# Side-chain changes in a nanobody against a DUF3768 protein

The target is a DUF3768 domain-containing protein from Alphaproteobacteria, or possibly one domain of it. Its site spans strand residues such as Ala39, Lys90 and Tyr94, a loop carrying Met98 and Trp99, and the C-terminal end.

Target sequence: MSGRDENTRACNIQAENRAAQIAALNDAFRAGASSGTFAITQGVIALGRGAVVQIMERVQSFTAFYTDNDPYGERDFGAFEWLGQLIYWKIDYYDRQMWQGSPDPADPAVTTRVLTIMLASEY

Starting nanobody (VHH): QVQLVESGGGLVQAGGSLRLSCTASGRTSSILMVAWFRQAPGKEREFLATVFWAGGQAYYMDSVKGRFTISRDKGKNTVYLQMDSLKPEDTAVYYCTAKGLRGRTFDYWGQGTQVTVSS

Modelled complex:
């Protein structure tokens, strides 16, 4: 093994560790264990208060991550069907000022997380 | 497609107030948040404040916090920027902008409205 092969493998391990850190923060936020902003679109609100509660519960308990829908392992997007409606949710990483992307999504001190729940037709 | 139209700009004396309005049209169901930026001649655009379209939560730059208030009207497709205690350095073109659910940045921009604060 050359030193270049070791550096490449070390970089890959660092990237995997970083994605795992981000995923853990996303899991904690989605489950309500950490602070952040929830955004629920008008289309989801229009389904009714009971529907919103059930959809929120499905988002909080969501575990259906696979390589084809979570290729970078950040657990920042998901989709599920609710009574014939296709629901999307996603987590975006903003800076603390909320107008640019986070400089480091693995660092909560410089990141504001926004979880958005929407109808697929709105996306 | 989302279109944004600003109004409410004008000339005001230092210490005065103005309320800017931004009315959205088109595919407004796809808006995540609306923001106000400003640009003085020869300067970079400056972010001021943002509000979430559906929920109404607002965020501010420190430089305008306490003087400016961003809000939205639940029954209308309109976002407001209330500007109080205006200073000559607030003189600029004020832009309404929106970020869509799919977008990574603010992709929709109004034409802007001039605010001039005289001493």
């Amino acid at each position: 093994m050359s030193g270049r092969d070791e550096n490449t493998r070390a970089c890959n391990i660092q990237a995997e560790n970083r994605a795992a850190q981000i995923a853990a923060l996303n899991d904690a936020f989605r489950a309500g264990a950490s602070s952040g902003t929830f955004a629920i679109t008008q289309g989801v609100i229009a389904l009714g208060r009971g529907a919103v509660v059930q959809i929120m519960e499905r988002v909080q308990s969501f575990t259906a991550f696979y390589t084809d829908n979570d290729p970078y392992g950040e657990r920042d997007f998901g989709a599920f069907e609710w009574l014939g409606q296709l629901i999307y949710w996603k987590i975006d990483y903003y800076d603390r000022q909320m107008w640019q992307g986070s400089p480091d999504p693995a660092d909560p001190a410089v990141t504001t997380r926004v979880l958005t729940i929407m109808l697929a037709s709105e996306y | 497609q989302v279109q944004l139209v600003e109004s409410g700009g004008g000339l005001v004396q230092a210490g005065g107030s103005l309320r800017l309005s931004c009315t959205a049209s088109g595919r407004t169901s796809s808006i995540l948040m609306v923001a106000w930026f400003r640009q003085a001649p020869g300067k970079e655009r400056e972010f001021l404040a943002t509000v979430f379209w559906a929920g109404g939560q607002a965020y501010y730059m420190d430089s305008v916090k306490g003087r400016f208030t961003i809000s939205r009207d639940k029954g209308k497709n309109t976002v407001y920027l209330q500007m109080d205690s205006l200073k000559p350095e607030d003189t600029a073109v004020y832009y309404c902008t929106a970020k869509g659910l799919r977008g990574r940045t603010f992709d929709y921009w109004g034409q802007g409205t001039q605010v001039t604060v005289s001493s």

Numbering runs sequentially along each chain, without an antibody scheme. All structures and effects described here are computed by a prediction model, not measured. Each mutant changes the nanobody and is compared with the reference, the best design so far.

## The loops facing Tyr94 and Trp99

Leu32Gly, in CDR1, is predicted to impair binding severely. Leucine only grazes the target's Ala39, Tyr94 and Thr116, yet the glycine mutant has no reliable pose. Leucine may fill space or steady the loop in a way glycine cannot.

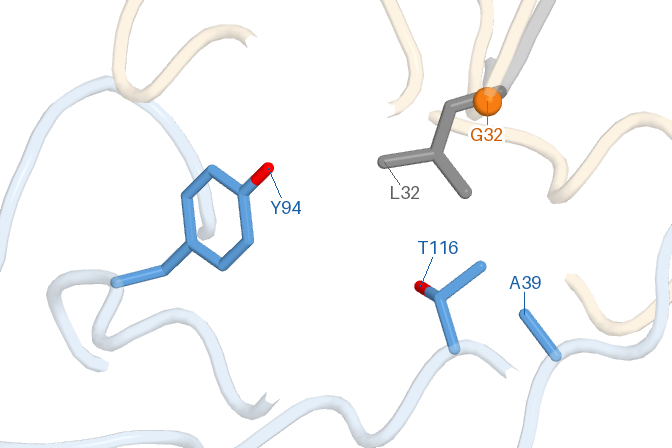
Leu32Gly beside target Ala39, Tyr94 and Thr116, with the old side chain gray, the new one orange and target residues blue. Each close-up shows one of several predicted models, with close polar atoms joined by dashes; the text counts only contacts that most of the models share.

Phe106Leu, in CDR3, is expected to reduce affinity. Phenylalanine rests against the target's Trp99, and with leucine the complex becomes uncertain. A flat ring probably suits the indole better than a smaller, branched group.

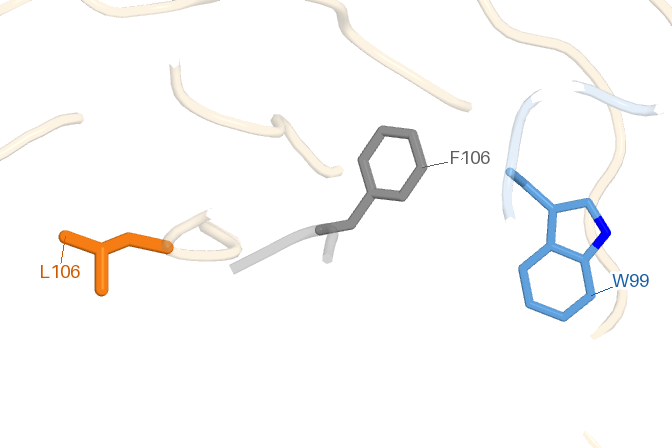
Phe106Leu, laid onto the reference pose, with target Trp99.

For Arg27Leu + Leu32Phe + Arg102Thr, a large loss of affinity is expected. In the reference, Arg27 hydrogen-bonds to the backbone of target Ser121 and Arg102 lies against target Tyr123. The mutant cannot be placed with confidence, and no single change can be blamed.

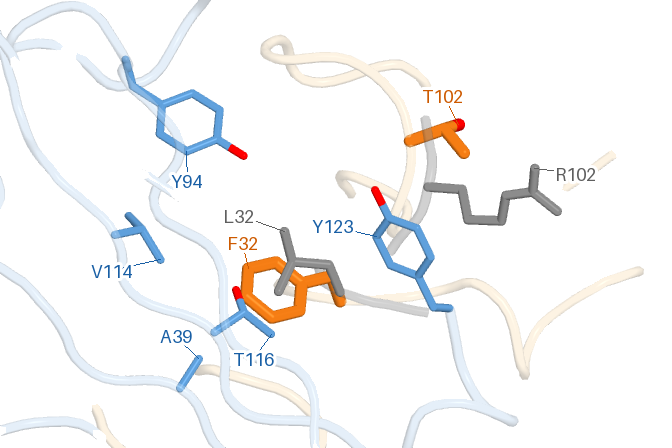
Leu32Phe and Arg102Thr with target Ala39, Tyr94, Val114, Thr116 and Tyr123.

Arg27His + Leu32Ser + Tyr59Arg is predicted to impair binding greatly. Besides altering two CDR1 residues, it removes CDR2's Tyr59, which hydrogen-bonds to target Thr37 and leans on Met98. No dependable pose emerges, and the three effects cannot be separated.

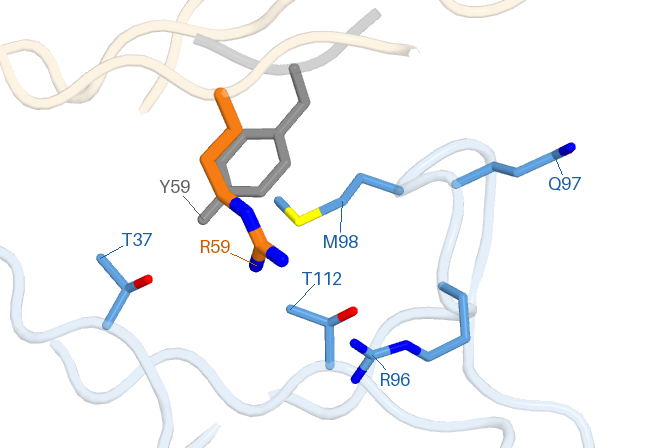
Tyr59Arg with target Thr37, Arg96, Gln97, Met98 and Thr112.

Tyr59Ile alone is expected to reduce affinity sharply, and its placement is uncertain. Isoleucine has neither the hydroxyl that meets target Thr37 nor the broad ring that covers Met98. Either loss could matter.

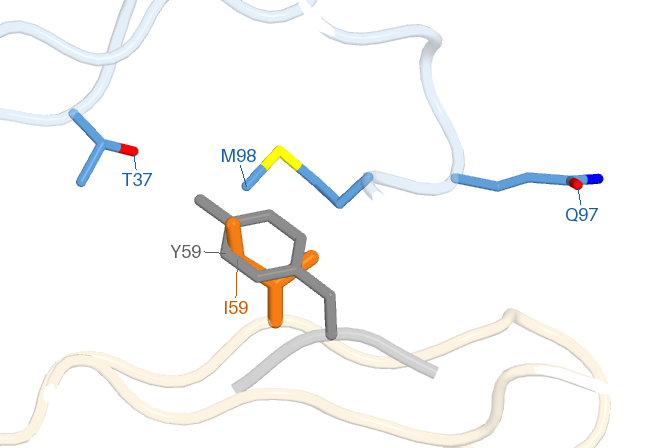
Tyr59Ile with target Thr37, Gln97 and Met98.

## Around Thr41 and the target's C-terminus

Leu101Phe, in CDR3, is predicted to impair binding markedly. Leucine nestles among target Thr41, Met118 and Glu122, while its backbone hydrogen-bonds to Lys90. Phenylalanine yields no convincing pose, which suggests that shape matters here as well as hydrophobicity.

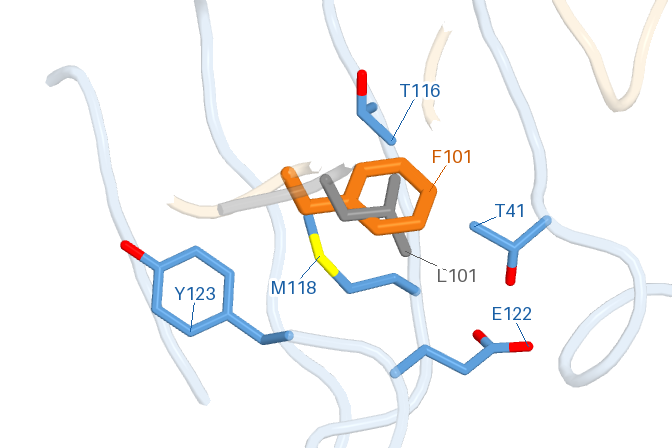
Leu101Phe with target Thr41, Thr116, Met118, Glu122 and Tyr123.

Leu101Ala is also expected to reduce affinity greatly, with no settled pose. Alanine could in principle keep the backbone bond, but its methyl group probably leaves the space beside target Met118 unfilled.

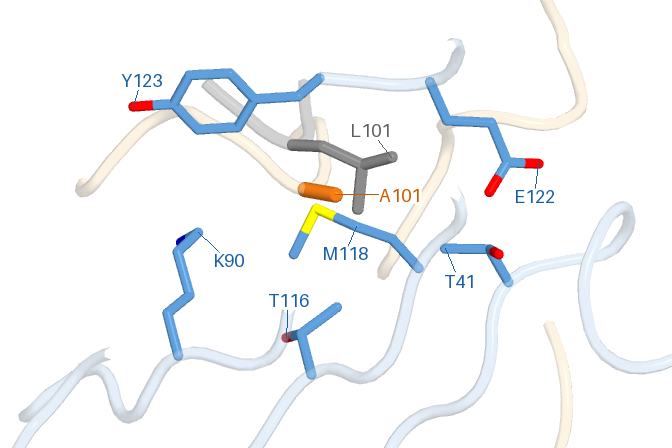
Leu101Ala with target Thr41, Lys90, Thr116, Met118, Glu122 and Tyr123.

Ala54Ser, in CDR2, is predicted to improve binding. Serine keeps alanine's contact with target Thr41 and adds a hydrogen bond to the backbone of Ile40, apparently gaining a polar partner for little extra bulk. This mutant becomes the reference.

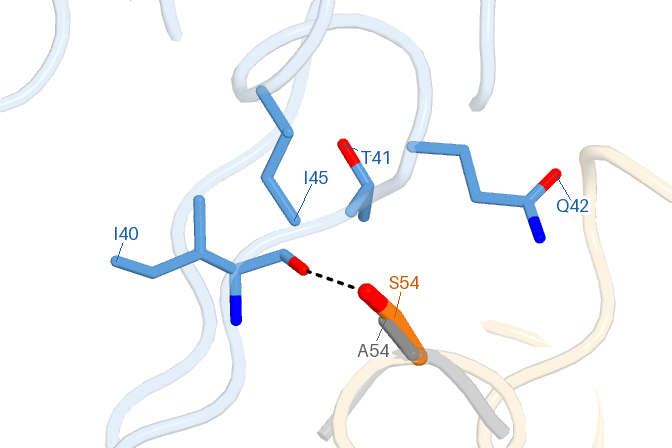
Ala54Ser with target Ile40, Thr41, Gln42 and Ile45.

Leu32Ser, now on its own, is expected to reduce affinity steeply. Leucine's light contacts with target Ala39, Tyr94 and Thr116 give way to an unreliable pose. Like glycine, serine may be too short for this position.

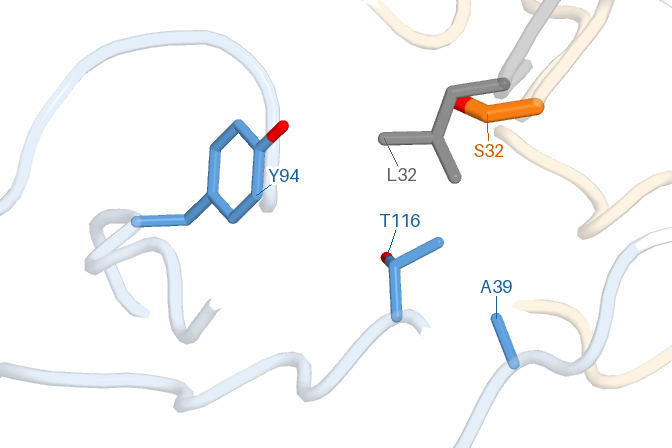
Leu32Ser with target Ala39, Tyr94 and Thr116.

With Arg102His, the prediction is impaired binding. Both residues lie against the target's Tyr123, so the contacts do not explain the difference. Arginine's longer reach or positive charge may help.

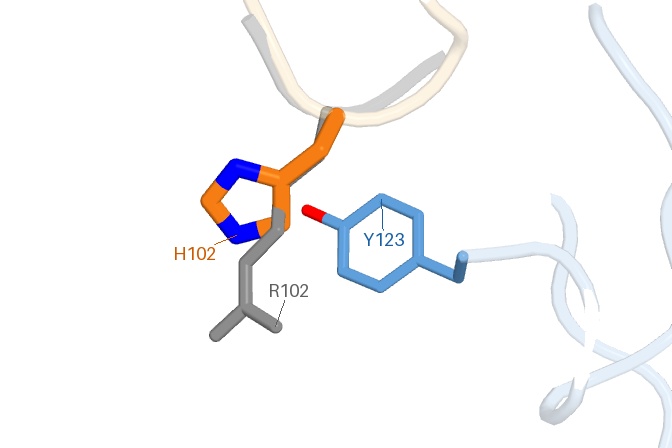
Arg102His with target Tyr123.

Ser29Thr, in CDR1, leaves predicted binding essentially unchanged. Either residue just brushes target Glu122, so the extra methyl seems to have little to do. The reference keeps serine.

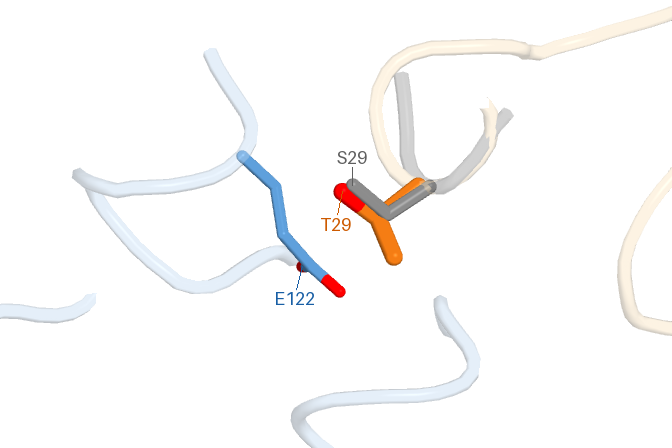
Ser29Thr with target Glu122.

## Across the target's strands

Phe52Tyr, in CDR2, is predicted to impair binding severely. Phenylalanine sits on a largely nonpolar patch formed by target Thr37, Ala39, Met98 and Val114. Tyrosine gives no trustworthy pose, perhaps because its hydroxyl finds neither room nor a partner.

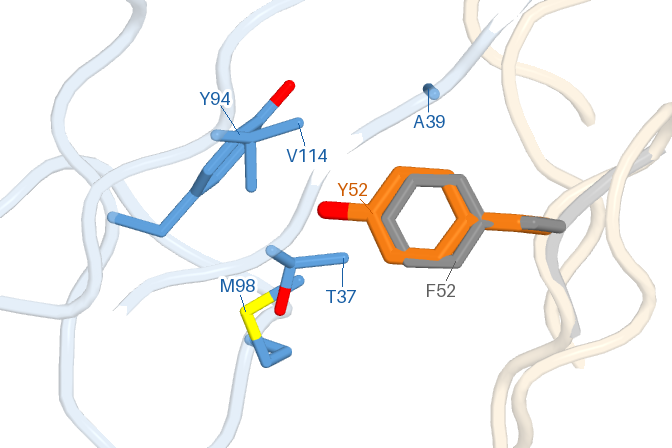
Phe52Tyr, laid onto the reference pose, with target Thr37, Ala39, Tyr94, Met98 and Val114.

A large drop in affinity is expected for Ser54Gln. Serine fits against target Ile40 and Thr41, whereas the glutamine mutant lacks a clear placement. Glutamine can also form hydrogen bonds, but is probably too long for a spot that accepts alanine and serine.

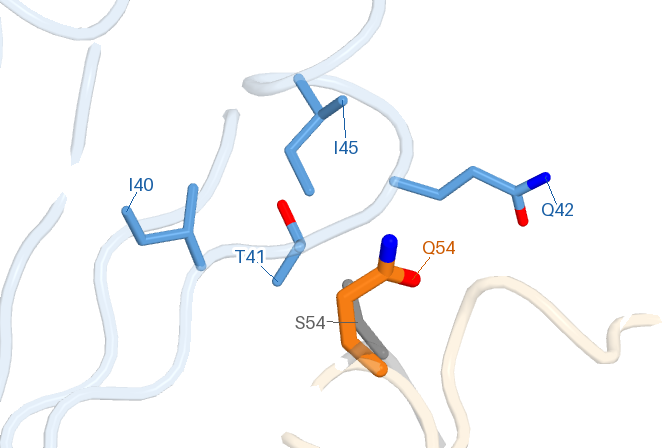
Ser54Gln with target Ile40, Thr41, Gln42 and Ile45.

Ser29Asn + Phe52Ile + Leu101Tyr is predicted to impair binding. Asn29 skims target Gln42 and Glu122, while Ile52 keeps Thr37 and Met98 but loses Ala39 and Val114. Tyr101 trades target Glu122 for Thr116 and retains its other contacts, so a ring can fit there in this combination.

Elsewhere, the nanobody's Gln57 gains contact with target Thr37, but Ser54 leaves target Thr41, and Arg27 and Ser30 lose their bonds to the target's C-terminal backbone. These losses may outweigh the gains, though no one change is isolated.

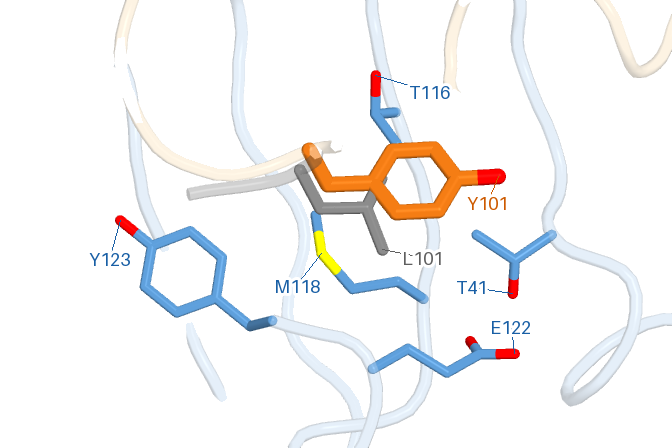
Leu101Tyr with target Thr41, Thr116, Met118, Glu122 and Tyr123.

Leu32Ser + Tyr59Leu + Phe106Gln is expected to reduce affinity drastically. It removes the rings facing target Met98 and Trp99, and no credible pose remains. Leu32Ser alone already carries a large predicted penalty, so this says little about the other two changes.

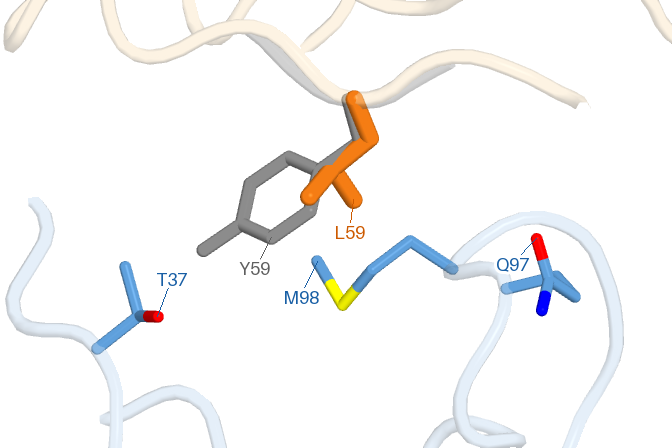
Tyr59Leu, laid onto the reference pose, with target Thr37, Gln97 and Met98.

## Lys90, Tyr94 and the Met98 loop

Leu32Glu is expected to enhance affinity. Where leucine made only glancing contacts, glutamate forms a salt bridge with target Lys90 and a hydrogen bond to Tyr94. These seem to outweigh repulsion from the nearby target Asp92. Glutamate has the reach that glycine and serine lack, and ends in a charge that suits the lysine. This mutant is the new reference.

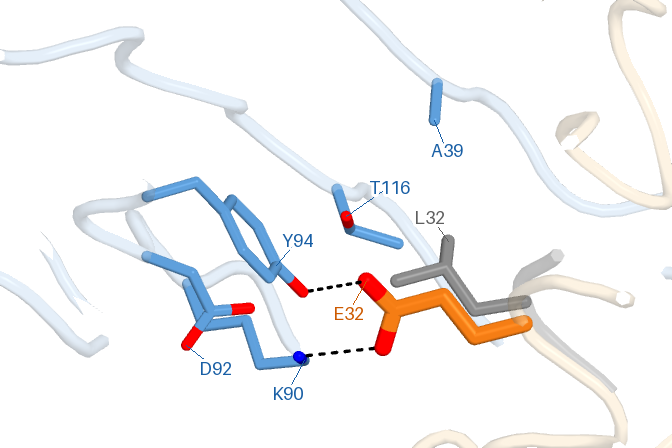
Leu32Glu with target Ala39, Lys90, Asp92, Tyr94 and Thr116.

Met33Ala, next along CDR1, is predicted to impair binding. Methionine presses on target Tyr94, while alanine makes no lasting contact. The nanobody's Phe52 shifts from target Thr37 and Ala39 to Tyr94, and its Lys99 loses a hydrogen bond to that tyrosine. New bonds from nanobody Arg27 and Thr50 to the target's backbone apparently do not compensate. Methionine may therefore help hold its neighbors in place.

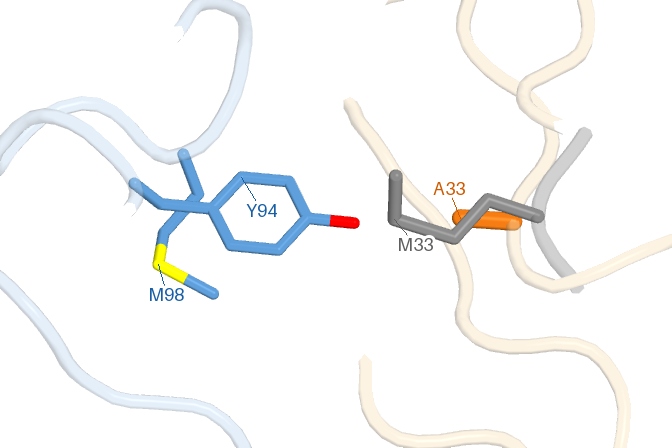
Met33Ala with target Tyr94 and Met98.

Ser30Ile + Phe52Leu + Tyr59Trp is predicted to improve binding. Ile30 gives up serine's bond to the backbone of target Glu122, barely reaching that residue, and Leu52 keeps only target Ala39. Trp59 loses the bond to target Thr37 but spreads over Gln97 and Met98.

The nanobody's Thr50 gains a hydrogen bond to the backbone of target Met98, and Ser54 moves from target Ile40 and Thr41 to Ala39. Closer packing on the Met98 loop may repay the lost bonds, but the credit belongs to the changes together. All three are kept.

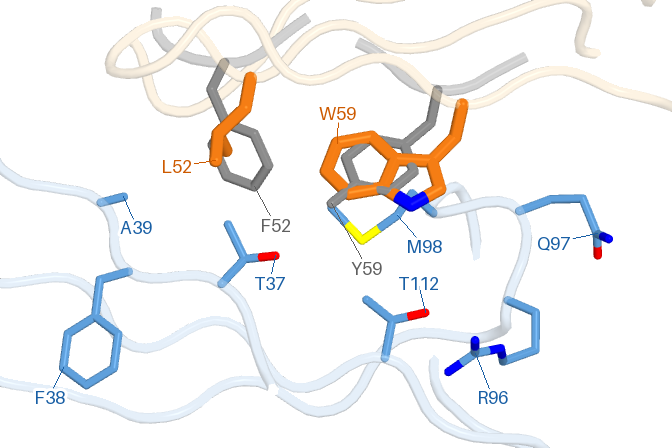
Tyr59Trp and Phe52Leu with target Thr37, Phe38, Ala39, Arg96, Gln97, Met98 and Thr112.

## What the target asks of a binder

The best design carries Ser30Ile + Leu32Glu + Phe52Leu + Ala54Ser + Tyr59Trp. Its interface is confidently modelled, and it is predicted to bind far better than the starting nanobody.

Final sequence: QVQLVESGGGLVQAGGSLRLSCTASGRTSIIEMVAWFRQAPGKEREFLATVLWSGGQAWYMDSVKGRFTISRDKGKNTVYLQMDSLKPEDTAVYYCTAKGLRGRTFDYWGQGTQVTVSS

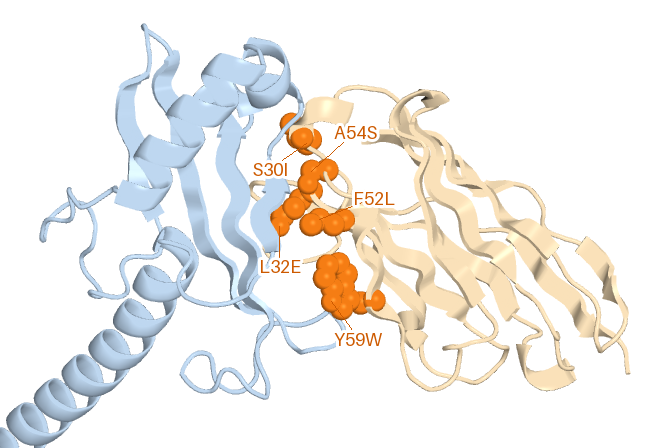
The final complex, with the target pale blue, the nanobody pale orange and side chains that differ from the start as orange spheres.

The predictions favor aromatic cover for the target's Gln97–Trp99 loop. Nanobody Phe106 joins framework Phe37 and Phe47 against Trp99, while a large ring at position 59 lies on Met98. On the strands, they favor glutamate at nanobody position 32, paired with target Lys90 and Tyr94, and methionine at 33, against Tyr94.

Toward the target's C-terminus, the preferred residues are leucine at nanobody position 101, beside Met118, and arginine at 102, against Tyr123. Position 54 suits a small residue, preferably serine. Position 52 suits a nonpolar one, with leucine supported only alongside Ile30 and Trp59.

The predictions argue against glycine or serine at nanobody position 32, alanine at 33 or 101, tyrosine at 52, glutamine at 54, isoleucine at 59, phenylalanine at 101, histidine at 102 and leucine at 106.